A phenylalanine on a helix of the target, a Nif11 domain-containing protein from Desulfobacteraceae, sits where the heavy and light chains of an antibody Fv close around it.

Target sequence: MTIQNALSFIRQGQHDNDLRIKLIKAETGDTRQKILDQKDLIFTPEEFEEAYSLSLFKCQHQEDADALMAFRMWWIMLCRSPDADVTSP

Starting Fv: VH: QVQLVQSGAEVKKPGSSVKVSCKASGGTLSNYLISWVRQAPGQGLEYLGWIISILDETKYNEKFKGRVTITADKSTSTAYMELSSLRSEDTAVYYCARIRFGAGDEPFAFDYWGQGTMVTVSS VL: DVVMTQSPLSLPVTLGQPASISCRSSQSILGLLIQLFLYWFQQRPGQSPRRLIYKASNRYSGVPDRFSGSGSGTDFTLKISRVEAEDVGVYYCMQAIGGRFTFGQGTKLEIK

Co-folded model of the target and the binder:
């Protein structure tokens, strides 16, 4: 688990529609975690927030910052699905 | 308890280079941004660039492009700034500062500043 | 490039009186982004800069509550409610948008 993996997830998640579709279609948090594990996108929620803050720091234009903020909200909402929190350490 | 300890003062001739070190004593550089800032005598603060050592990623102030090189050695928790083709205008105190990654709604936060390194460029 | 303009550049203040320092960004529209990455630093005579305020209005741990930051859009203010002798020094605002640090010119606070 590393901040590099979280940064990679933010980059891929913003540009890889197939990844987002797989994550949306996942019925449980365990299935989402397996999808991420298979791509070596292993990170903690804390590492995600650190990577988000770093990515926001690099934004030069409000449009890019808005897109990034929307991506973060999407991910947080997805992780708060009815089955969230039943699986992780 | 963490201190950023910089290398000692230097006197240099125009056209030469200087390399300033910044060691994190009692801490680490691994998950931090290390920035370099200078202050000419009687003047304000001016950004040079930064490094994120765990990502091997740098960014430089365009004003200094081609003259500034920033590196880090993770094994010694030490960052370096090298300024080449020195001019008298480069006479300044050079500072490093460690910046913690933000979390949640807290953006990047400055932790510590080094004590400064006086670099004097004179004929 | 963003320019940060401080006012005043020199600020003589009587002990125990309030002080106010203005910082203006040349970019008029950065919205939430500039507020997220707007900082204040203090540099006492002969010392390295030290942190005061992040996110325009948040004090760092250990900073006395007589220091406060405010502002939005392009206009930001650092206030000291009651100036003490230890507050002598130069105060800088800085923005960190786009991974670039841009400092104001500094405001020298002196005791009359």

All structures and binding effects here are computed, and none is measured in a laboratory. Binder residues carry H: for the heavy chain or L: for the light chain, target residues have no prefix, and numbering is sequential along each chain.

That phenylalanine is F57. At the start, H:L33, H:W50, H:F108, L:F37, L:A96 and L:F101 pack against it, while L:G98 and L:G99 hydrogen-bond to its backbone.

## Variant 1

What do two tyrosines do, H:F108Y in CDR-H3 and L:G99Y in CDR-L3?

Prediction: The pair is inferior to the start by the score. H:Y108 gains a hydrogen bond to the F57 backbone but gives up the phenylalanine's packing on L54. L:Y99 keeps the glycine's backbone bond and reaches K58 and Q60. Extra bulk beside F57 may fit poorly, though either substitution could be responsible.

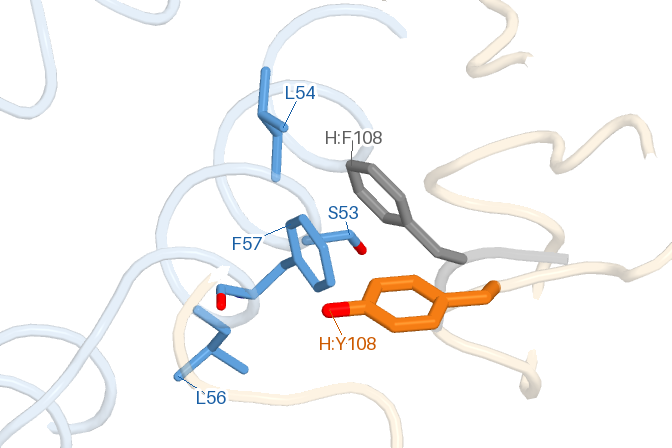
H:F108Y beside S53, L54, L56 and F57, with the old side chain gray, the new one orange and target residues blue. In every panel, a dashed line is a polar contact in that particular model; the text follows the consensus of the predictions, so the two can differ.

## Variant 2

How does the start respond to H:I99V in CDR-H3 with L:L30Y in CDR-L1?

Prediction: Predicted binding is stronger, and this becomes the best design so far. L:L30 only grazes Q62, whereas L:Y30 lies against Q62 and A65 and bonds to Q62 through its backbone. Neither side chain at H:99 holds a target contact, so the tyrosine is the more visible explanation, although an indirect effect of the valine remains possible.

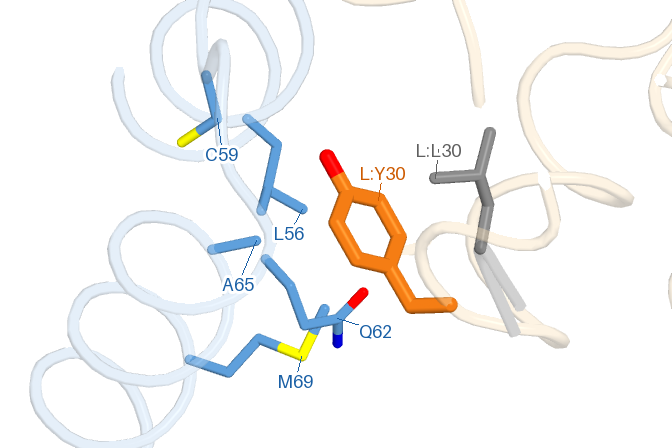
L:L30Y near Q62, A65 and M69, with the old binder laid onto the new pose.

## Variant 3

What follows from H:F101M in CDR-H3 and L:G99P in CDR-L3?

Prediction: The calculation strongly disfavors them. Proline touches F57 and K58, but it has no amide hydrogen, and the glycine's backbone bond to F57 disappears. Neighboring L:G98 loses its bond to Q60, suggesting a distorted loop. Methionine also keeps little of the phenylalanine's contact with I3.

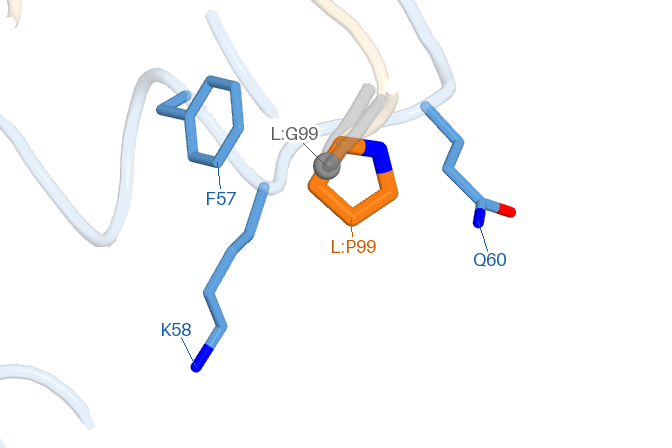
L:G99P beside F57, K58 and Q60.

## Variant 4

Suppose we pair H:L55Y in CDR-H2 with L:I29L in CDR-L1?

Prediction: This variant is far inferior by the score. In the best design so far, H:L55 rests on Q4 and L7, and L:I29 packs and hydrogen-bonds with Q62. The new complex cannot be placed reliably, so contacts cannot explain the drop.

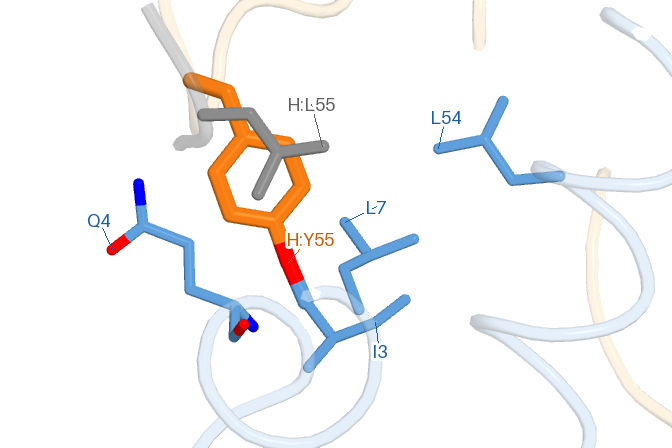
H:L55Y with I3, Q4, L7 and L54.

## Variant 5

What about L:I29Q in CDR-L1, with L:A96Y and L:F101L in CDR-L3?

Prediction: Together they are predicted to be very harmful. L:Q29 loses the isoleucine's hold on Q62, and L:L101 no longer reaches F57 as the aromatic ring does. L:Y96 still touches F57, but a tyrosine in an alanine's space may crowd the pocket. The three effects cannot be separated.

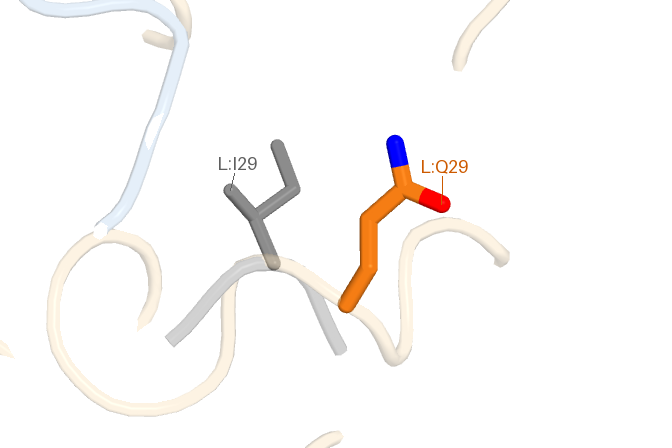
L:I29Q, with the old binder laid onto the new pose and no target residue close enough to draw.

## Variant 6

What happens with two new charges, H:I54E in CDR-H2 and L:Y30R in CDR-L1?

Prediction: Predicted binding is about the same, and neither is kept. The hydrogen bonds from H:54 to Q4 and L:30 to Q62 both persist, presumably because they use the binder's backbone. Arginine exchanges the tyrosine's packing on A65 for a salt bridge with D66, perhaps an even trade.

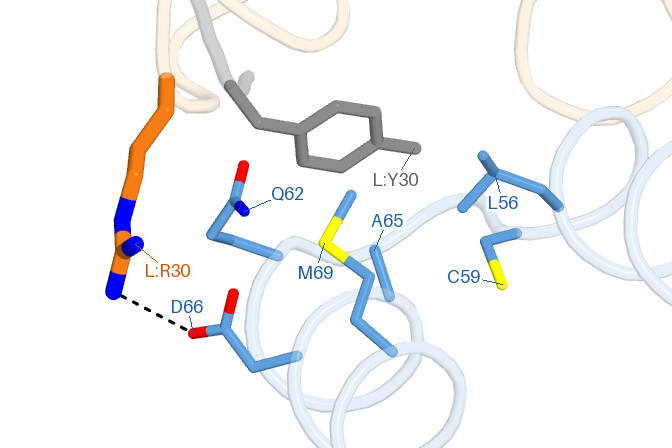
L:Y30R near Q62, A65 and D66.

## Variant 7

How does CDR-L3 take the adjacent substitutions L:A96Y and L:I97L?

Prediction: Computed binding is much weaker. Tyrosine, like alanine, contacts F57, and L:L97 lies against Q60 where isoleucine only brushes F57. Farther off, L:L33 leaves L56, and CDR-H3 loses both the H:G104 backbone bond to E49 and the H:D105 salt bridge to R72. L:A96Y is shared with variant 5, which suggests that its bulk displaces the target.

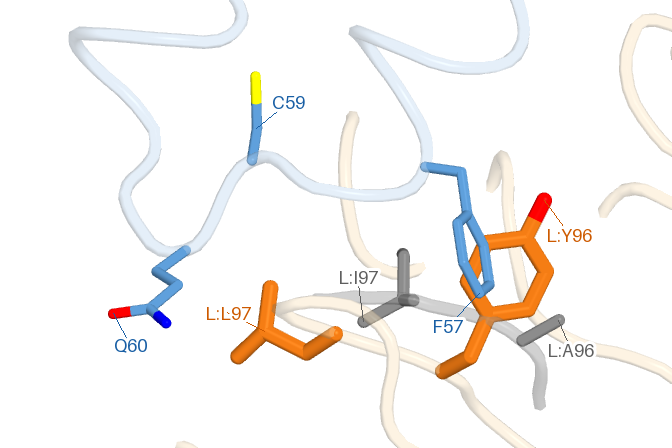
L:A96Y and L:I97L beside F57, C59 and Q60.

## Variant 8

Where do H:K59N in CDR-H2 and H:G102L in CDR-H3 lead?

Prediction: The pair is disfavored by the calculation. Asparagine drops the lysine's faint contact with Q60. Leucine, much like glycine, only skims E50 and S53, so its nonpolar side chain finds little to bury against on this polar patch. The CDR-H3 links to E49 and R72 also go, but the contacts do not establish which change matters.

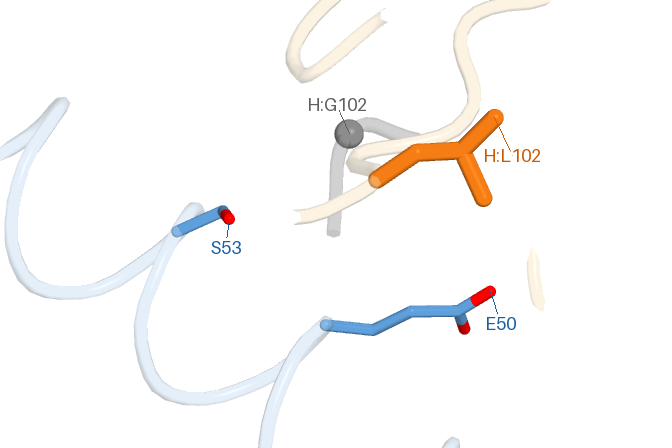
H:G102L near E50 and S53.

## Variant 9

What if H:L55Y in CDR-H2 joins H:G102H and H:A103K in CDR-H3?

Prediction: By the score, the result is far inferior. Tyrosine retains Q4 and L7, adding I3 and a bond to the Q4 backbone, while histidine packs against E49 and E50. Lysine loses the alanine's contact with E49, and the loop's other links to E49 and R72 vanish. Despite its added contacts, H:L55Y is a suspect because variant 4 also contains it.

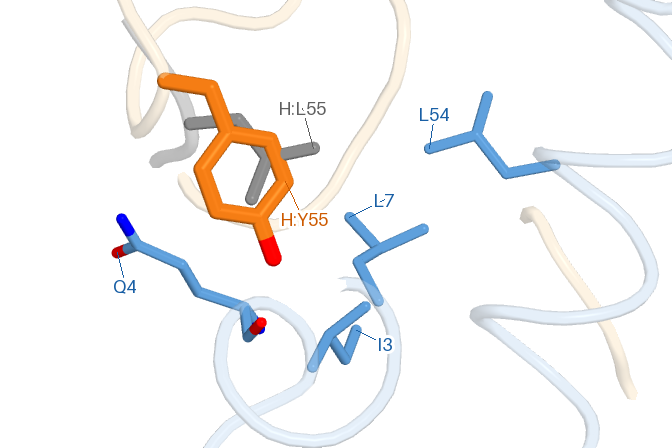
H:L55Y among I3, Q4, L7 and L54.

## Variant 10

What comes of making two hydrophobic positions polar, with H:L55E in CDR-H2 and H:F108Q in CDR-H3?

Prediction: The pair is predicted to be harmless, but offers no gain and is set aside. Glutamate keeps the leucine's contact with L7, loses Q4 and forms a salt bridge with R11. Glutamine stays on F57 and replaces packing on L54 with hydrogen bonds to S53. Each polar group finds a partner, which may offset the lost packing.

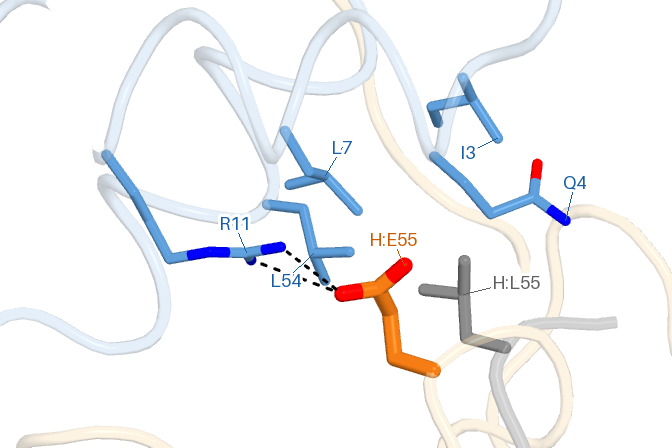
H:L55E near Q4, L7 and R11.

## Variant 11

And if one side chain shrinks, H:I54A in CDR-H2, while another grows, H:G102Y in CDR-H3?

Prediction: The score is essentially level, so the best design so far stands. Alanine preserves the backbone bond to Q4. Tyrosine lies against E49 and E50, which glycine hardly reaches. The loop's earlier links to E49 and R72 disappear again, so their loss alone is unlikely to explain variants 8 and 9.

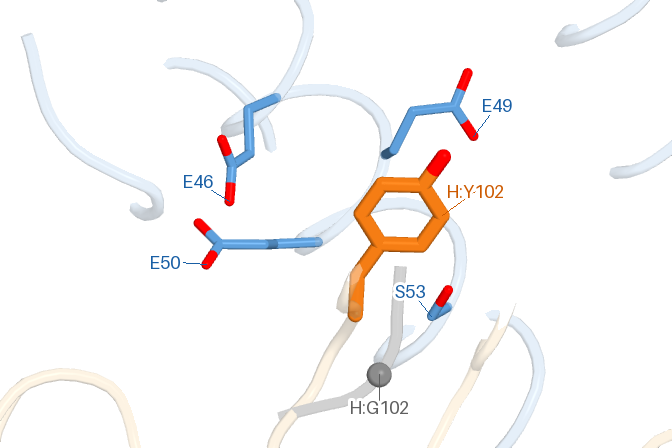
H:G102Y beside E46, E49, E50 and S53.

## Variant 12

How do two conservative substitutions fare, L:L33V in CDR-L1 and L:F101Y in CDR-L3?

Prediction: Predicted binding is weaker. Both positions keep their partners, L56 and F57 respectively, while CDR-H3 lets go of E49 and R72. Valine's shorter reach or a hydroxyl in the nonpolar F57 pocket could be costly, but the contacts give no clear answer.

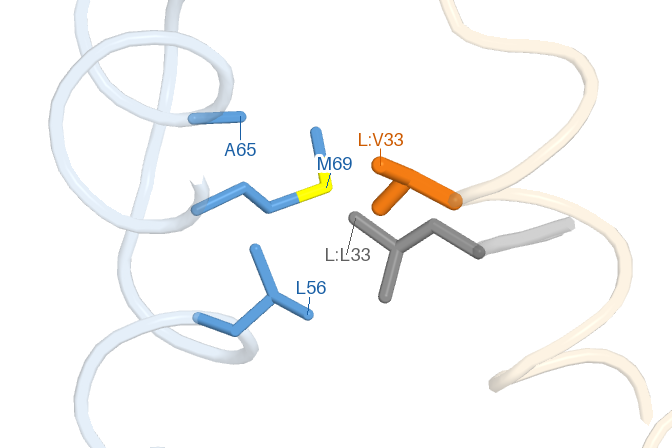
L:L33V near L56, A65 and M69.

## Variant 13

What do larger aliphatic residues bring, as H:G102I in CDR-H3 and L:A96L in CDR-L3?

Prediction: They are heavily disfavored by the calculation. Isoleucine gains packing on E50, leucine maintains the alanine's contact with F57, and the links to E49 and R72 are lost. Since H:102 accepts tyrosine in variant 11, crowding at L:96 is the likelier cause, in line with variants 5 and 7.

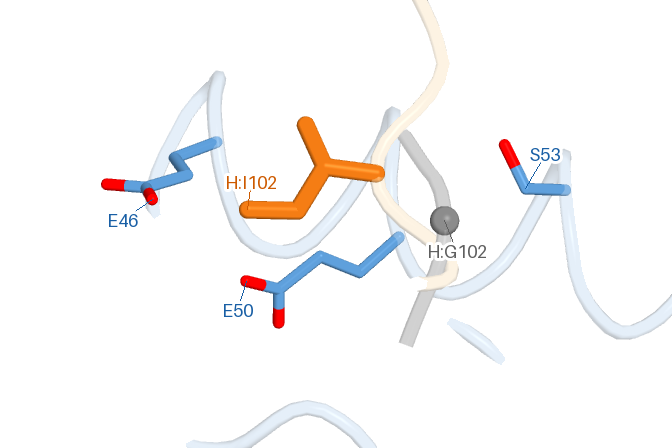
H:G102I with E46, E50 and S53.

## Variant 14

What is the effect of L:Y30L in CDR-L1 alongside L:R100P in CDR-L3?

Prediction: Modelled binding is far weaker. Leucine touches H61 in place of the tyrosine's contacts with Q62 and A65. Proline loses only the arginine's glancing contacts with F57 and Q60, but adjacent L:G99 loses its backbone bond to F57. As in variant 3, a proline may bend CDR-L3 out of its bonding shape.

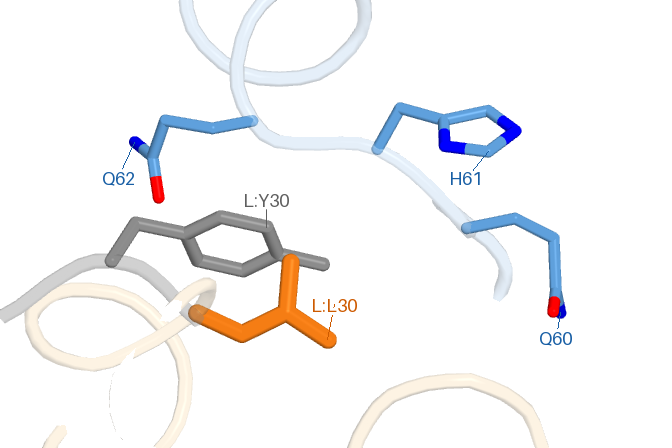
L:Y30L near Q60, H61 and Q62, with the old binder laid onto the new pose.

## Variant 15

How about L:I29D and L:L33M in CDR-L1, plus L:R100T in CDR-L3?

Prediction: The variant is superior by the score, and all three enter the best design so far. Where leucine contacts L56, the longer, flexible methionine spans L56, A65 and M69. Aspartate loosens the isoleucine's hold on Q62, and threonine, like arginine, only grazes F57. CDR-H3 releases E49 and R72 as H:F101 gains E50 and L54. Fuller hydrophobic packing plausibly explains the gain, though no substitution is tested alone.

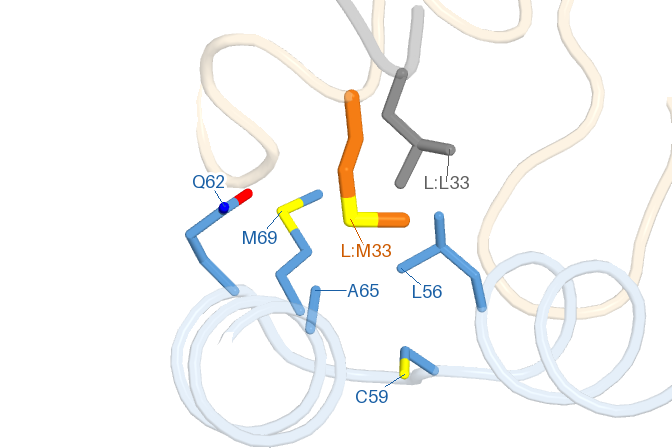
L:L33M beside L56, A65 and M69.

## Variant 16

What changes with H:I52M in CDR-H2 and L:G98N in CDR-L3?

Prediction: This combination is predicted to be harmful. Methionine rests on L54 just as isoleucine does. Asparagine keeps the backbone bond to F57 but replaces the glycine's bond to Q60 with packing, and H:F108 comes off F57. Glycine's backbone freedom may suit this turn, although the methionine could also contribute.

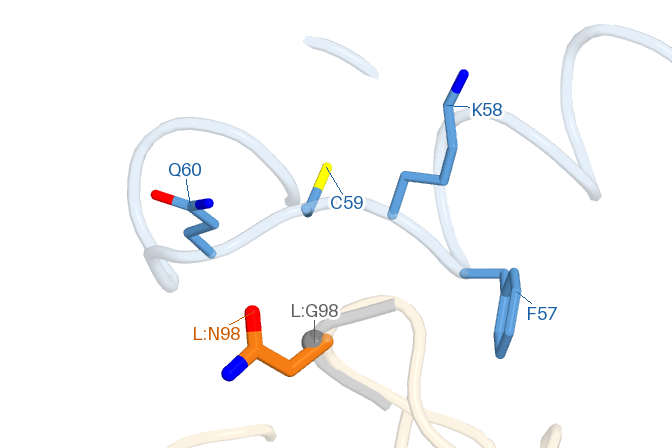
L:G98N with F57, K58, C59 and Q60.

## Variant 17

Suppose two rings become leucines, through H:F108L in CDR-H3 and L:Y30L in CDR-L1?

Prediction: The calculation has no real preference, and the pair is not carried forward. H:L108 keeps F57 but loses S53. L:Y30, which in the best design so far packs against Q60 and bonds to its backbone, gives way to a leucine lying along Q60, H61 and Q62. This tolerance points further toward the proline as the problem in variant 14.

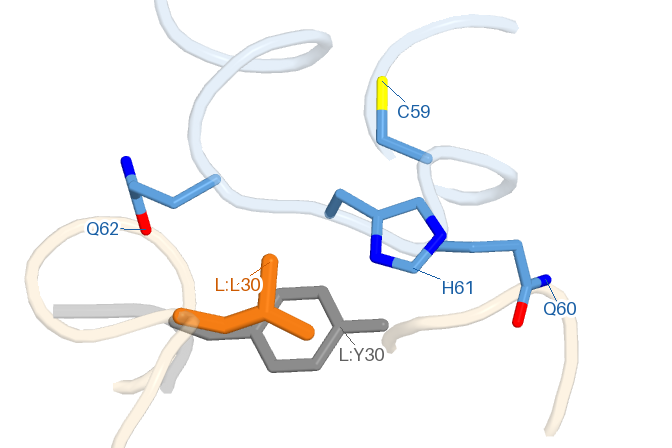
L:Y30L beside C59, Q60, H61 and Q62.

## Variant 18

What does L:Y30L in CDR-L1 do when its partner is L:T100I in CDR-L3?

Prediction: The pair is predicted to be helpful, and both substitutions are kept. Leucine trades the tyrosine's hydrogen bond for packing along the target from C59 to Q62. Isoleucine, like threonine, has only marginal contact with F57, so any contribution it makes is unexplained by contacts. Compared with variant 17, retaining H:F108 may also matter.

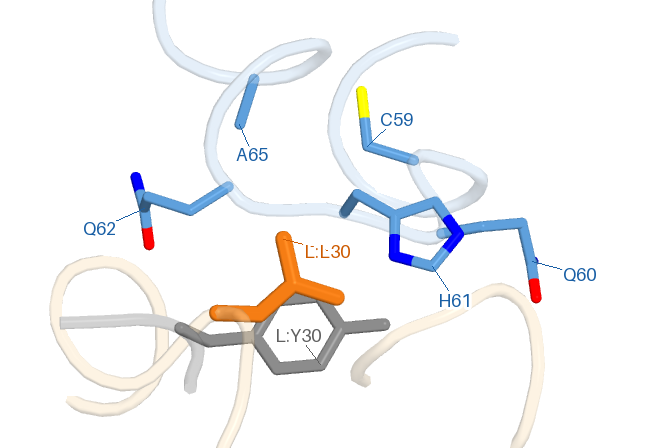
L:Y30L with C59, Q60, H61, Q62 and A65.

## What the target wants

Variant 18 is the best design overall, with far stronger predicted binding than the start. It carries H:I99V, L:I29D, L:L33M and L:R100I, while L:30 is back to leucine. In this model, L:D29 hydrogen-bonds to H61 and the Q62 backbone, though it sits near the like charge of E63.

Final Fv: VH: QVQLVQSGAEVKKPGSSVKVSCKASGGTLSNYLISWVRQAPGQGLEYLGWIISILDETKYNEKFKGRVTITADKSTSTAYMELSSLRSEDTAVYYCARVRFGAGDEPFAFDYWGQGTMVTVSS VL: DVVMTQSPLSLPVTLGQPASISCRSSQSDLGLMIQLFLYWFQQRPGQSPRRLIYKASNRYSGVPDRFSGSGSGTDFTLKISRVEAEDVGVYYCMQAIGGIFTFGQGTKLEIK

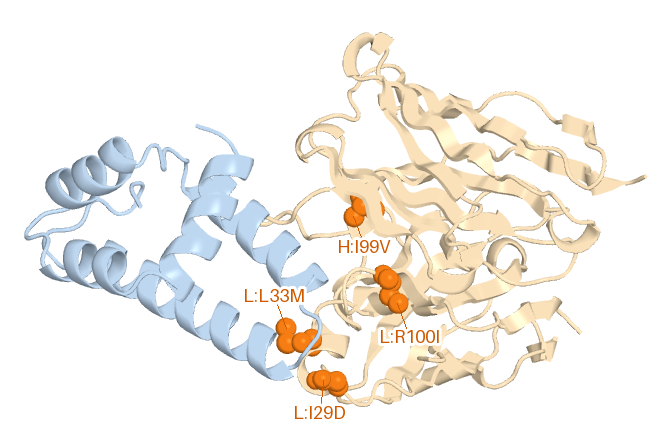
The whole final complex, with the target pale blue, the binder pale orange and side chains that differ from the start as orange spheres.

The predictions favor a nonpolar pocket around F57, built from H:L33, H:W50, H:F108, L:F37, L:F101 and a small L:A96. Glycines at L:98 and L:99 supply backbone bonds to F57 and Q60. Beside this core, they favor methionine at L:33 across L56, A65 and M69, and leucine at L:30 along the C59 to Q62 stretch when paired with L:I100.

On the heavy side, the favored design sets hydrophobic H:I52, H:L55 and H:F101 against the patch of I3, L7 and L54, and pairs H:E57 with K58. H:54 bonds through its backbone and tolerates varied side chains, while H:55 and H:108 together accept polar ones that find partners. The links to E49 and R72 appear dispensable.

Because substitutions come in groups, the warnings are inferences: the predictions disfavor bulk at L:96, proline at L:99 or L:100, replacement of the CDR-L3 glycines, and tyrosine at H:55.